# Changes to a Nanobody Against NusA-like Transcription Termination Signal-Binding Factor

The target is the NusA-like transcription termination signal-binding factor.

Target sequence: MTIVFDTETIKIINIFETLTQVSVKDCILMDDRIYVLTEEGELKKLRENGHVLRNLEKTLNKKILIFEYSKDLSLFLKNSIKGMRELKIRNEKEKKIVEIVVESSFKSLAIGKDGKNIKALRQILKRNYDVDNLVIR

Starting nanobody, with residues numbered sequentially along the chain: QVKLQESGGGLVQPGESLTLSCAVSVRSFSNYLMGWYRQAPGKQREMVASIISDGDSGYLDSVKGRFTVSRDNTKNTVKLQMNSLKPEDTAIYYCNAIRIVRLNAFKYWGQGTQVTVSS

The structures and outcomes described here were all computed by a structure prediction model, not measured, and real binding may differ.

1. The first mutant carried two changes: histidine in place of Ser57 in CDR2, and leucine in place of Ile98 in CDR3. Ser57 only grazed the target's His51, while Ile98 lay against the target's Thr18 and Leu19. If this pair is tested, it should come out behind the running best, which at this point was the starting nanobody. In the model, His57 still did no more than graze His51, and Leu98 kept its contact with Leu19 but lost Thr18. That lost contact may explain the result, although the two changes were not separated.

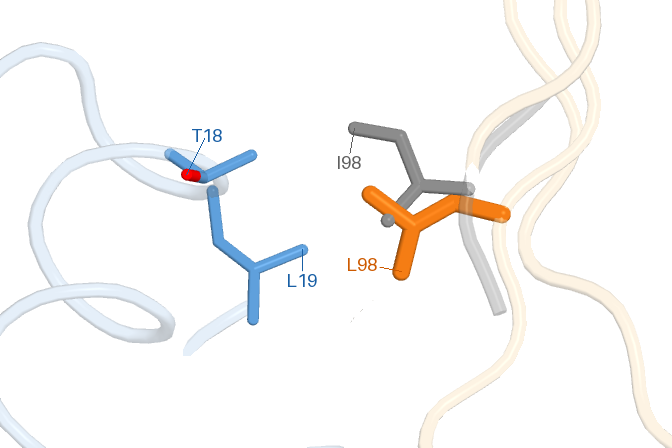
Leucine in place of Ile98, with the old side chain in gray, the new one in orange and the target's Thr18 and Leu19 in blue. Dashes in these pictures mark polar contacts in a single prediction; some don't hold up in repeat predictions, and the text doesn't count them.

2. The next mutant had a single change, tyrosine in place of Asp56 in CDR2. Asp56 rested against the target's His51 and formed a salt bridge with the target's Arg54. The sequence containing Tyr56 was predicted to bind the target far more loosely. The model could not place the new side chain with confidence, so there are no new contacts to describe. A likely reason is charge: tyrosine is neutral and cannot replace the salt bridge that aspartate made with Arg54.

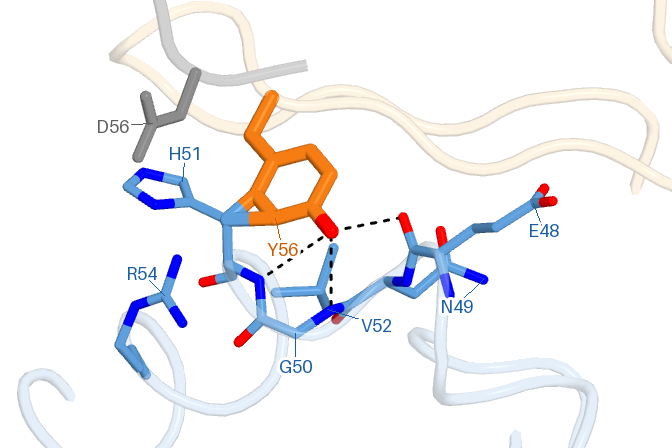
Tyrosine in place of Asp56, shown with the target's Glu48, Asn49, Gly50, His51, Val52 and Arg54.

3. This mutant placed glutamine in place of Lys107, near the end of CDR3. The lysine lay against the target's Thr18. The change was predicted to make binding stronger, and Gln107 was carried forward into the running best. Glutamine rested against the same Thr18, so the contacts do not explain the gain. All that can be said is that a neutral polar side chain was favored over a positively charged one here.

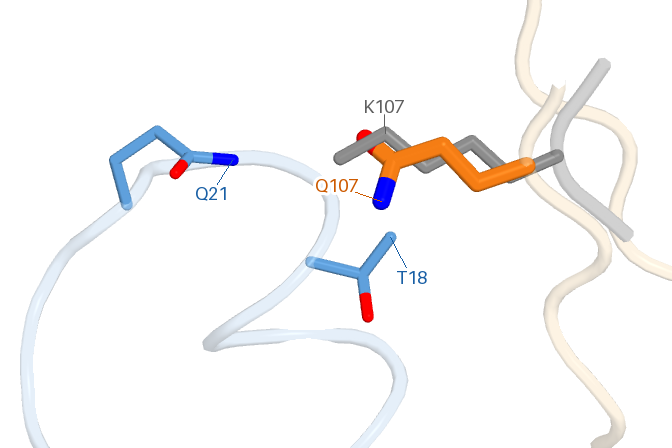
Glutamine in place of Lys107, shown with the target's Thr18 and Gln21.

4. Two changes were made together: isoleucine in place of Ser30 in CDR1, and tyrosine in place of Ile98 in CDR3. Ser30 had no steady contact with the target, and Ile98 sat against the target's Thr18 and Leu19. Under this pair, the interface with the target was expected to become weaker. Ile30 also found no steady contact, and Tyr98 met the same two target residues as before. Nearby, the binder's Asn104 gained a hydrogen bond to the target's Lys11, but the binder's Leu103 and Ala105 both lost contact with the target's Ile15. Losing that nonpolar contact may have cost more than the hydrogen bond returned. The pairing leaves open which change was responsible.

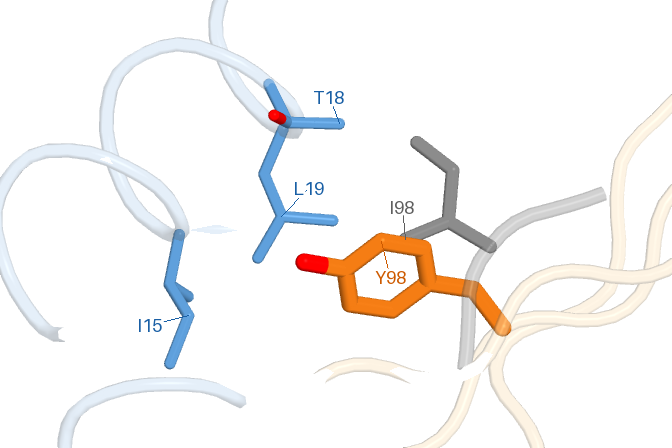
Tyrosine in place of Ile98, shown with the target's Ile15, Thr18 and Leu19.

5. This mutant combined serine in place of Asp56 in CDR2 with tryptophan in place of Leu103 in CDR3. Asp56 still contacted the target's His51 and held its salt bridge with Arg54, while Leu103 lay against the target's Lys11 and Ile15. Binding-wise, the variant was predicted to be badly impaired. Ser56 made only slight contact with His51. Trp103 covered Lys11, Ile12 and Leu60 of the target, and the binder's Ile100 gained contact with the target's Thr59. The lost salt bridge is a plausible cause, since the earlier change at Asp56 alone also fared far worse, but any share owed to Trp103 cannot be separated out.

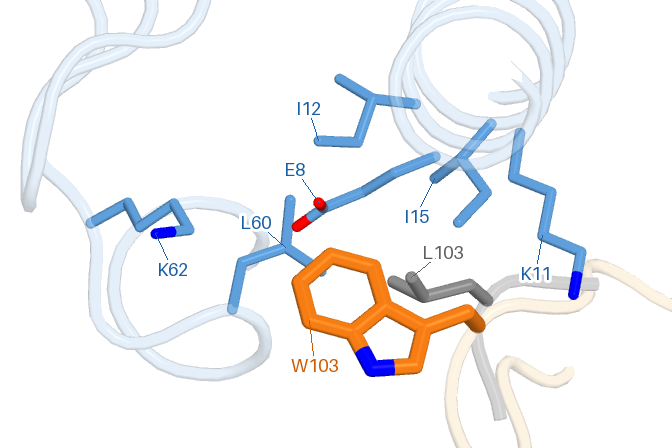
Tryptophan in place of Leu103, shown with the target's Glu8, Lys11, Ile12, Ile15, Leu60 and Lys62.

6. Here tyrosine in place of Ile98 returned, now joined by leucine in place of Ala105, also in CDR3. Ile98 touched the target's Thr18 and Leu19, and Ala105 touched Ile15 and Thr18. If this pair is tested, it should come out ahead of the running best, and both changes were carried forward. The predicted pose shifted. Tyr98 now lay against Leu19 and Thr59 of the target, and Leu105 against Thr18 and Leu19. The binder's Leu33 moved from the target's Val52 to Asn55. The backbones of the binder's Arg45 and Met47 gained hydrogen bonds to the target's Gln21 and Asn49, while the backbone of Ser50 lost one to His51 and Ile52 lost its contact with Asn55. The larger nonpolar side chain at 105 may have helped cover Leu19, but the gain belongs to the pair.

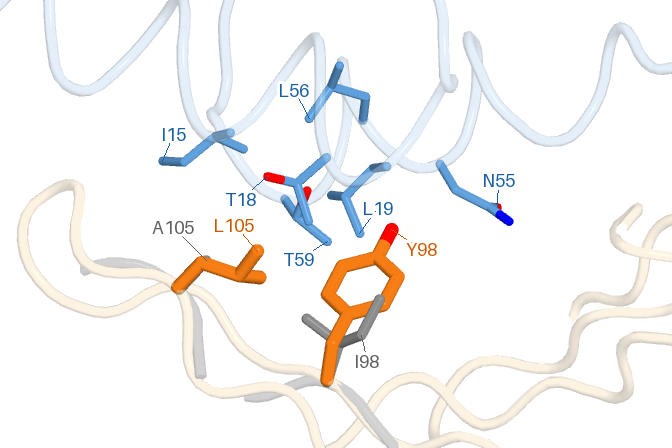
Tyrosine in place of Ile98 and leucine in place of Ala105, with the old binder laid onto the new pose, near the target's Ile15, Thr18, Leu19, Asn55, Leu56 and Thr59.

7. The following mutant had serine in place of Gly58 in CDR2 and isoleucine in place of Leu105 in CDR3. The backbone of Gly58 made a hydrogen bond to the target's His51, and Leu105 lay against the target's Thr18 and Leu19. The sequence containing both changes was predicted to bind the target far more loosely. Ser58 rested against His51 without the backbone hydrogen bond. Ile105 kept Thr18 and Leu19 and added Ile15, and Ile100 gained Thr59. Hydrogen bonds from the binder's Arg45, Met47 and Ser50 to the target's Gln21, Asn49 and His51 were also lost. These polar losses probably outweighed the added nonpolar contacts, though neither change was tested alone.

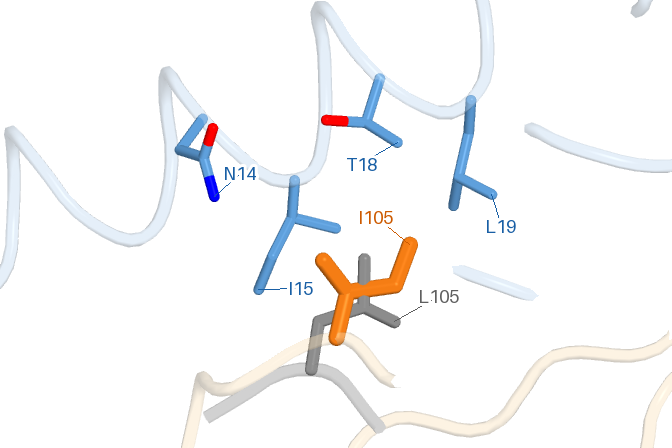
Isoleucine in place of Leu105, shown with the target's Asn14, Ile15, Thr18 and Leu19.

8. Two CDR3 positions changed at once: glycine in place of Tyr98, and tyrosine in place of Ile100. Tyr98 covered the target's Leu19 and Thr59, while Ile100 sat against Ile15 and Leu60. Together the changes were predicted to make binding much weaker. Neither new residue could be placed with confidence, so the model offers no contacts to compare. Glycine has no side chain with which to replace the tyrosine's contacts, which may be part of the reason. The effect of Tyr100 remains unresolved.

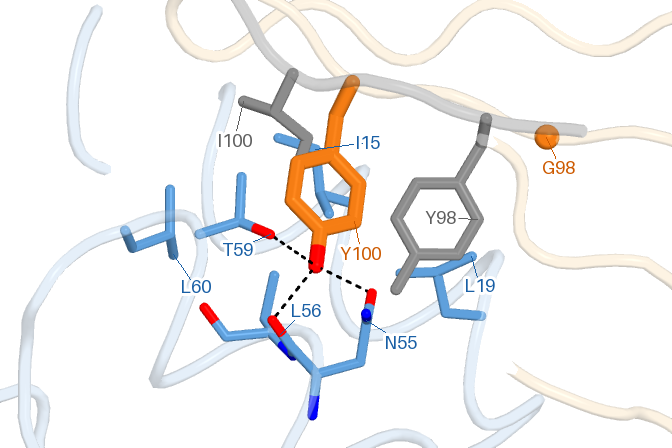
Tyrosine in place of Ile100 and glycine in place of Tyr98, shown with the target's Ile15, Leu19, Asn55, Leu56, Thr59 and Leu60.

9. This mutant paired glutamine in place of Tyr98 with glutamate in place of Asn104, both in CDR3. Tyr98 met the target's Leu19 and Thr59, and Asn104 came only marginally close to the target's Lys11. Under these changes, the interface with the target was expected to become weaker. Glu104 formed a salt bridge with Lys11, but Gln98 kept only Leu19. The pose shifted as well: Leu33 exchanged Asn55 for Val52, Ser50 regained a backbone hydrogen bond to His51, and Ile52 met His51, while the backbone hydrogen bonds from Arg45 to Gln21 and from Met47 to Asn49 disappeared. Glutamine lacks an aromatic ring, which may be why it covered less of the target. The new salt bridge did not make up the difference.

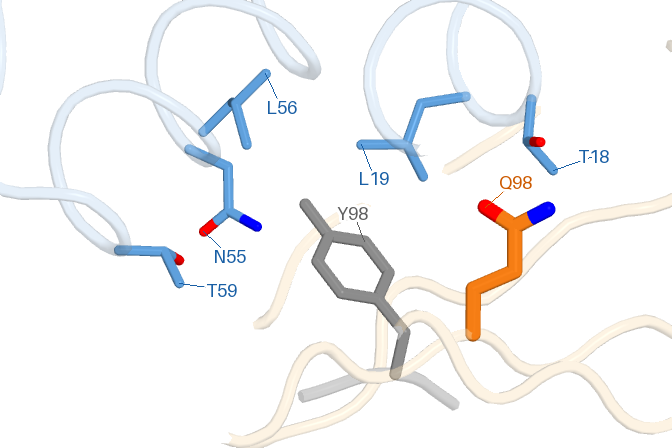
Glutamine in place of Tyr98, shown with the target's Thr18, Leu19, Asn55, Leu56 and Thr59.

10. Larger aromatic residues entered CDR3 here: tryptophan in place of Ile100, and tyrosine in place of Leu103. Ile100 lay against the target's Ile15 and Leu60, and Leu103 against Glu8, Lys11 and Ile12. Binding-wise, the variant was predicted to be impaired. Trp100 reached Leu19, Asn55, Leu56 and Thr59 and made a hydrogen bond to Thr59, while Tyr103 kept its old contacts and added Leu60 and Lys62. The pose shifted. Leu33 gained Leu19 and Val52 but lost Asn55, and Ser50 gained a backbone hydrogen bond to His51, while those from Arg45 to Gln21 and Met47 to Asn49 were lost. The extra bulk may have displaced the binder from its favored position, despite the broader local contact.

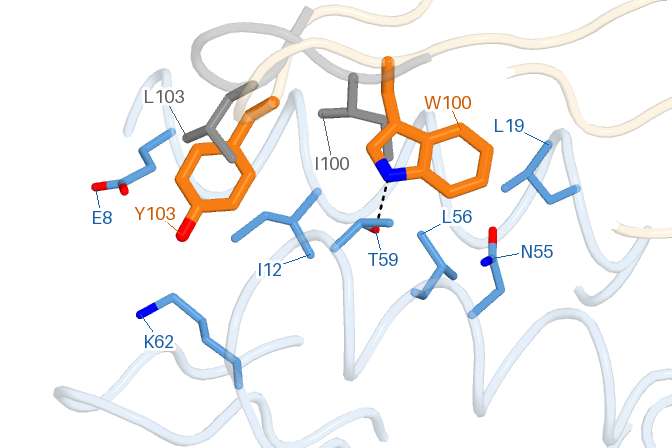
Tyrosine in place of Leu103 and tryptophan in place of Ile100, shown with the target's Glu8, Ile12, Leu19, Asn55, Leu56, Thr59 and Lys62.

11. A single change followed, histidine in place of Tyr98, the CDR3 residue in contact with the target's Leu19 and Thr59. If His98 is tested, it should come out behind the running best. His98 kept Leu19 but not Thr59. With a shift in pose, Ile52 gained Asn55 and Ile100 gained Thr59, but the binder's Asp61 came close to the target's Glu48, which has the same charge. Met47 lost both its backbone hydrogen bond to Asn49 and its contact with His51, and Arg45 lost its backbone hydrogen bond to Gln21. Because nothing else was changed, the predicted loss belongs to this position. Histidine's smaller, more polar ring probably suited the site less well.

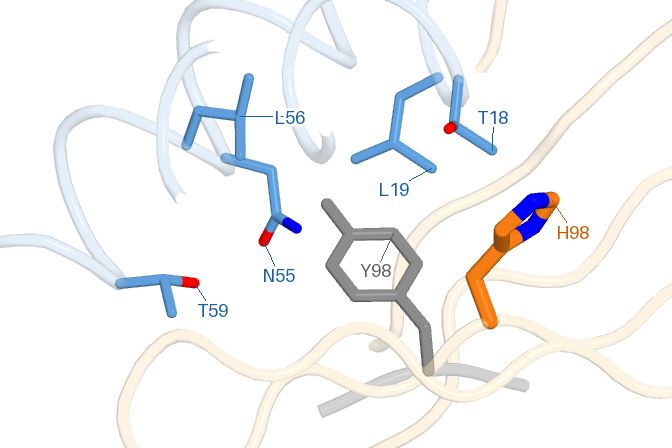
Histidine in place of Tyr98, shown with the target's Thr18, Leu19, Asn55, Leu56 and Thr59.

12. This mutant had glycine in place of Ser53 in CDR2, a residue with no steady contact with the target. The sequence containing Gly53 was predicted to bind the target with about the same tightness, and the change was not carried forward. Gly53 made no steady contact either, and the one recorded loss was the backbone hydrogen bond from Arg45 to the target's Gln21. Removing a side chain that touched nothing would be expected to matter little.

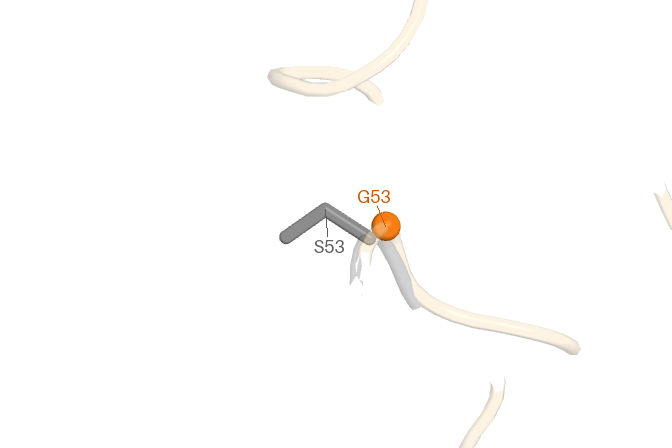
Glycine in place of Ser53, with no target residue close enough to be drawn.

13. Two arginines were introduced, one in place of Ser50 in CDR2 and one in place of Tyr98 in CDR3. Ser50 made hydrogen bonds to the target's His51 and Asn55, and Tyr98 covered Leu19 and Thr59. The changes were predicted to make binding much weaker. The side chain of Arg50 formed a hydrogen bond to the backbone of Leu19 and lay against Val52, but Arg98 only skimmed Thr18 and Leu19. The pose shifted, Asp61 again came near the like-charged Glu48, and Ile100 gained Thr59. Leu33 lost Asn55, and the backbone hydrogen bonds from Arg45 and Met47 were lost. A charged side chain is probably a poor replacement for tyrosine beside nonpolar Leu19, though the two arginines' effects cannot be divided.

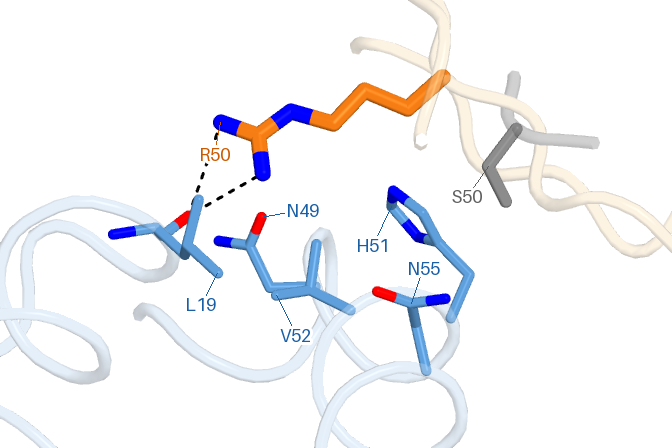
Arginine in place of Ser50, shown with the target's Leu19, Asn49, His51, Val52 and Asn55.

14. The next pair was glycine in place of Ser28 in CDR1 and phenylalanine in place of Ile52 in CDR2. Ser28 had no steady contact with the target, and Ile52 only brushed Asn55 and Lys58. Under these changes, the interface with the target was expected to become stronger, and both were carried forward. Gly28 still touched nothing steadily. Phe52 lay firmly against Asn55, Lys58 and Thr59, and the binder's Asp54 gained a salt bridge with Lys58. The larger aromatic side chain probably accounts for the broader contact, although Gly28 was not tested separately.

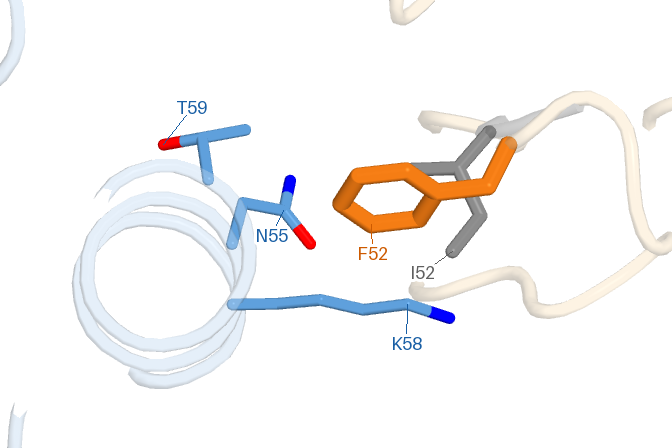
Phenylalanine in place of Ile52, shown with the target's Asn55, Lys58 and Thr59.

15. The last mutant put arginine in place of Tyr98 and valine in place of Leu105, both in CDR3. Tyr98 touched the target's Leu19 and Thr59, and Leu105 touched Thr18 and Leu19. Binding-wise, the variant was predicted to be badly impaired. The side chain of Arg98 made hydrogen bonds to the backbone of Thr18 and Leu19 and rested against Leu19, while Val105 met Ile15 and Thr18 but lost Leu19. In the shifted pose, Phe52 gained His51 and Val52, Asp61 approached Glu48, Leu33 lost Asn55, and Met47 lost its links to Asn49 and His51. Valine's smaller side chain may have left Leu19 less well covered, but the pair does not show how much each change contributed.

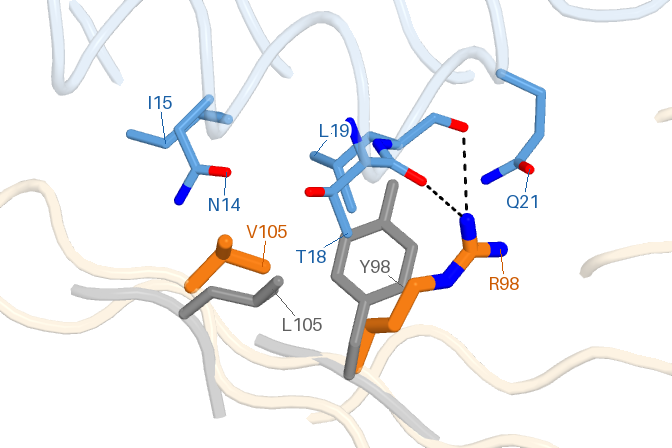
Arginine in place of Tyr98 and valine in place of Leu105, with the old binder laid onto the new pose, near the target's Asn14, Ile15, Thr18, Leu19 and Gln21.

The overall best was therefore the mutant from paragraph 14, which carried Gly28, Phe52, Tyr98, Leu105 and Gln107. It was predicted to bind far more strongly than the starting nanobody.

Final nanobody: QVKLQESGGGLVQPGESLTLSCAVSVRGFSNYLMGWYRQAPGKQREMVASIFSDGDSGYLDSVKGRFTVSRDNTKNTVKLQMNSLKPEDTAIYYCNAYRIVRLNLFQYWGQGTQVTVSS

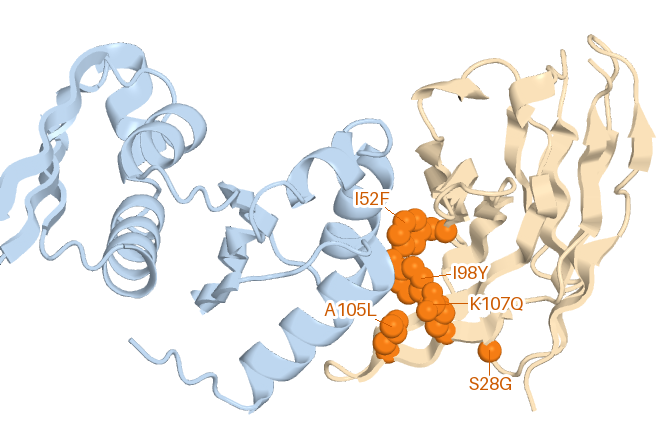
The whole final complex, with the target in pale blue, the binder in pale orange and the side chains that differ from the start as orange spheres.

What this target wants from a binder, as far as the predictions go, is a nonpolar CDR3 surface framed by acidic and polar contacts from CDR2. At position 98 they favor tyrosine against the target's Leu19 and Thr59. Histidine alone was worse there, and glycine, glutamine and arginine all fared worse in pairs. Tyrosine itself did well only alongside Leu105, so its separate value is unproven. Leucine is favored at 105, where isoleucine and valine each belonged to a poorer pair. Ile100 and Leu103 suit the target's nonpolar patches around Ile12, Ile15 and Leu60, and bulkier aromatic residues there came only in pairs that lost ground.

In CDR2, the predictions favor a broad aromatic residue at 52, over Asn55, Lys58 and Thr59, with the caveat that it arrived together with Gly28. Position 56 needs a negative charge: Asp56 first paired with the target's Arg54 and, in the final model, with Lys58, where Asp54 joins it. Ser50 and Gly58 are best left alone, since changes there occurred only in much poorer pairs. At 107, neutral glutamine was favored over lysine. The features to avoid are loss of acidity at 56, arginine at 98, and shifts in pose that break Met47's backbone hydrogen bond to Asn49 or crowd Asp61 against Glu48.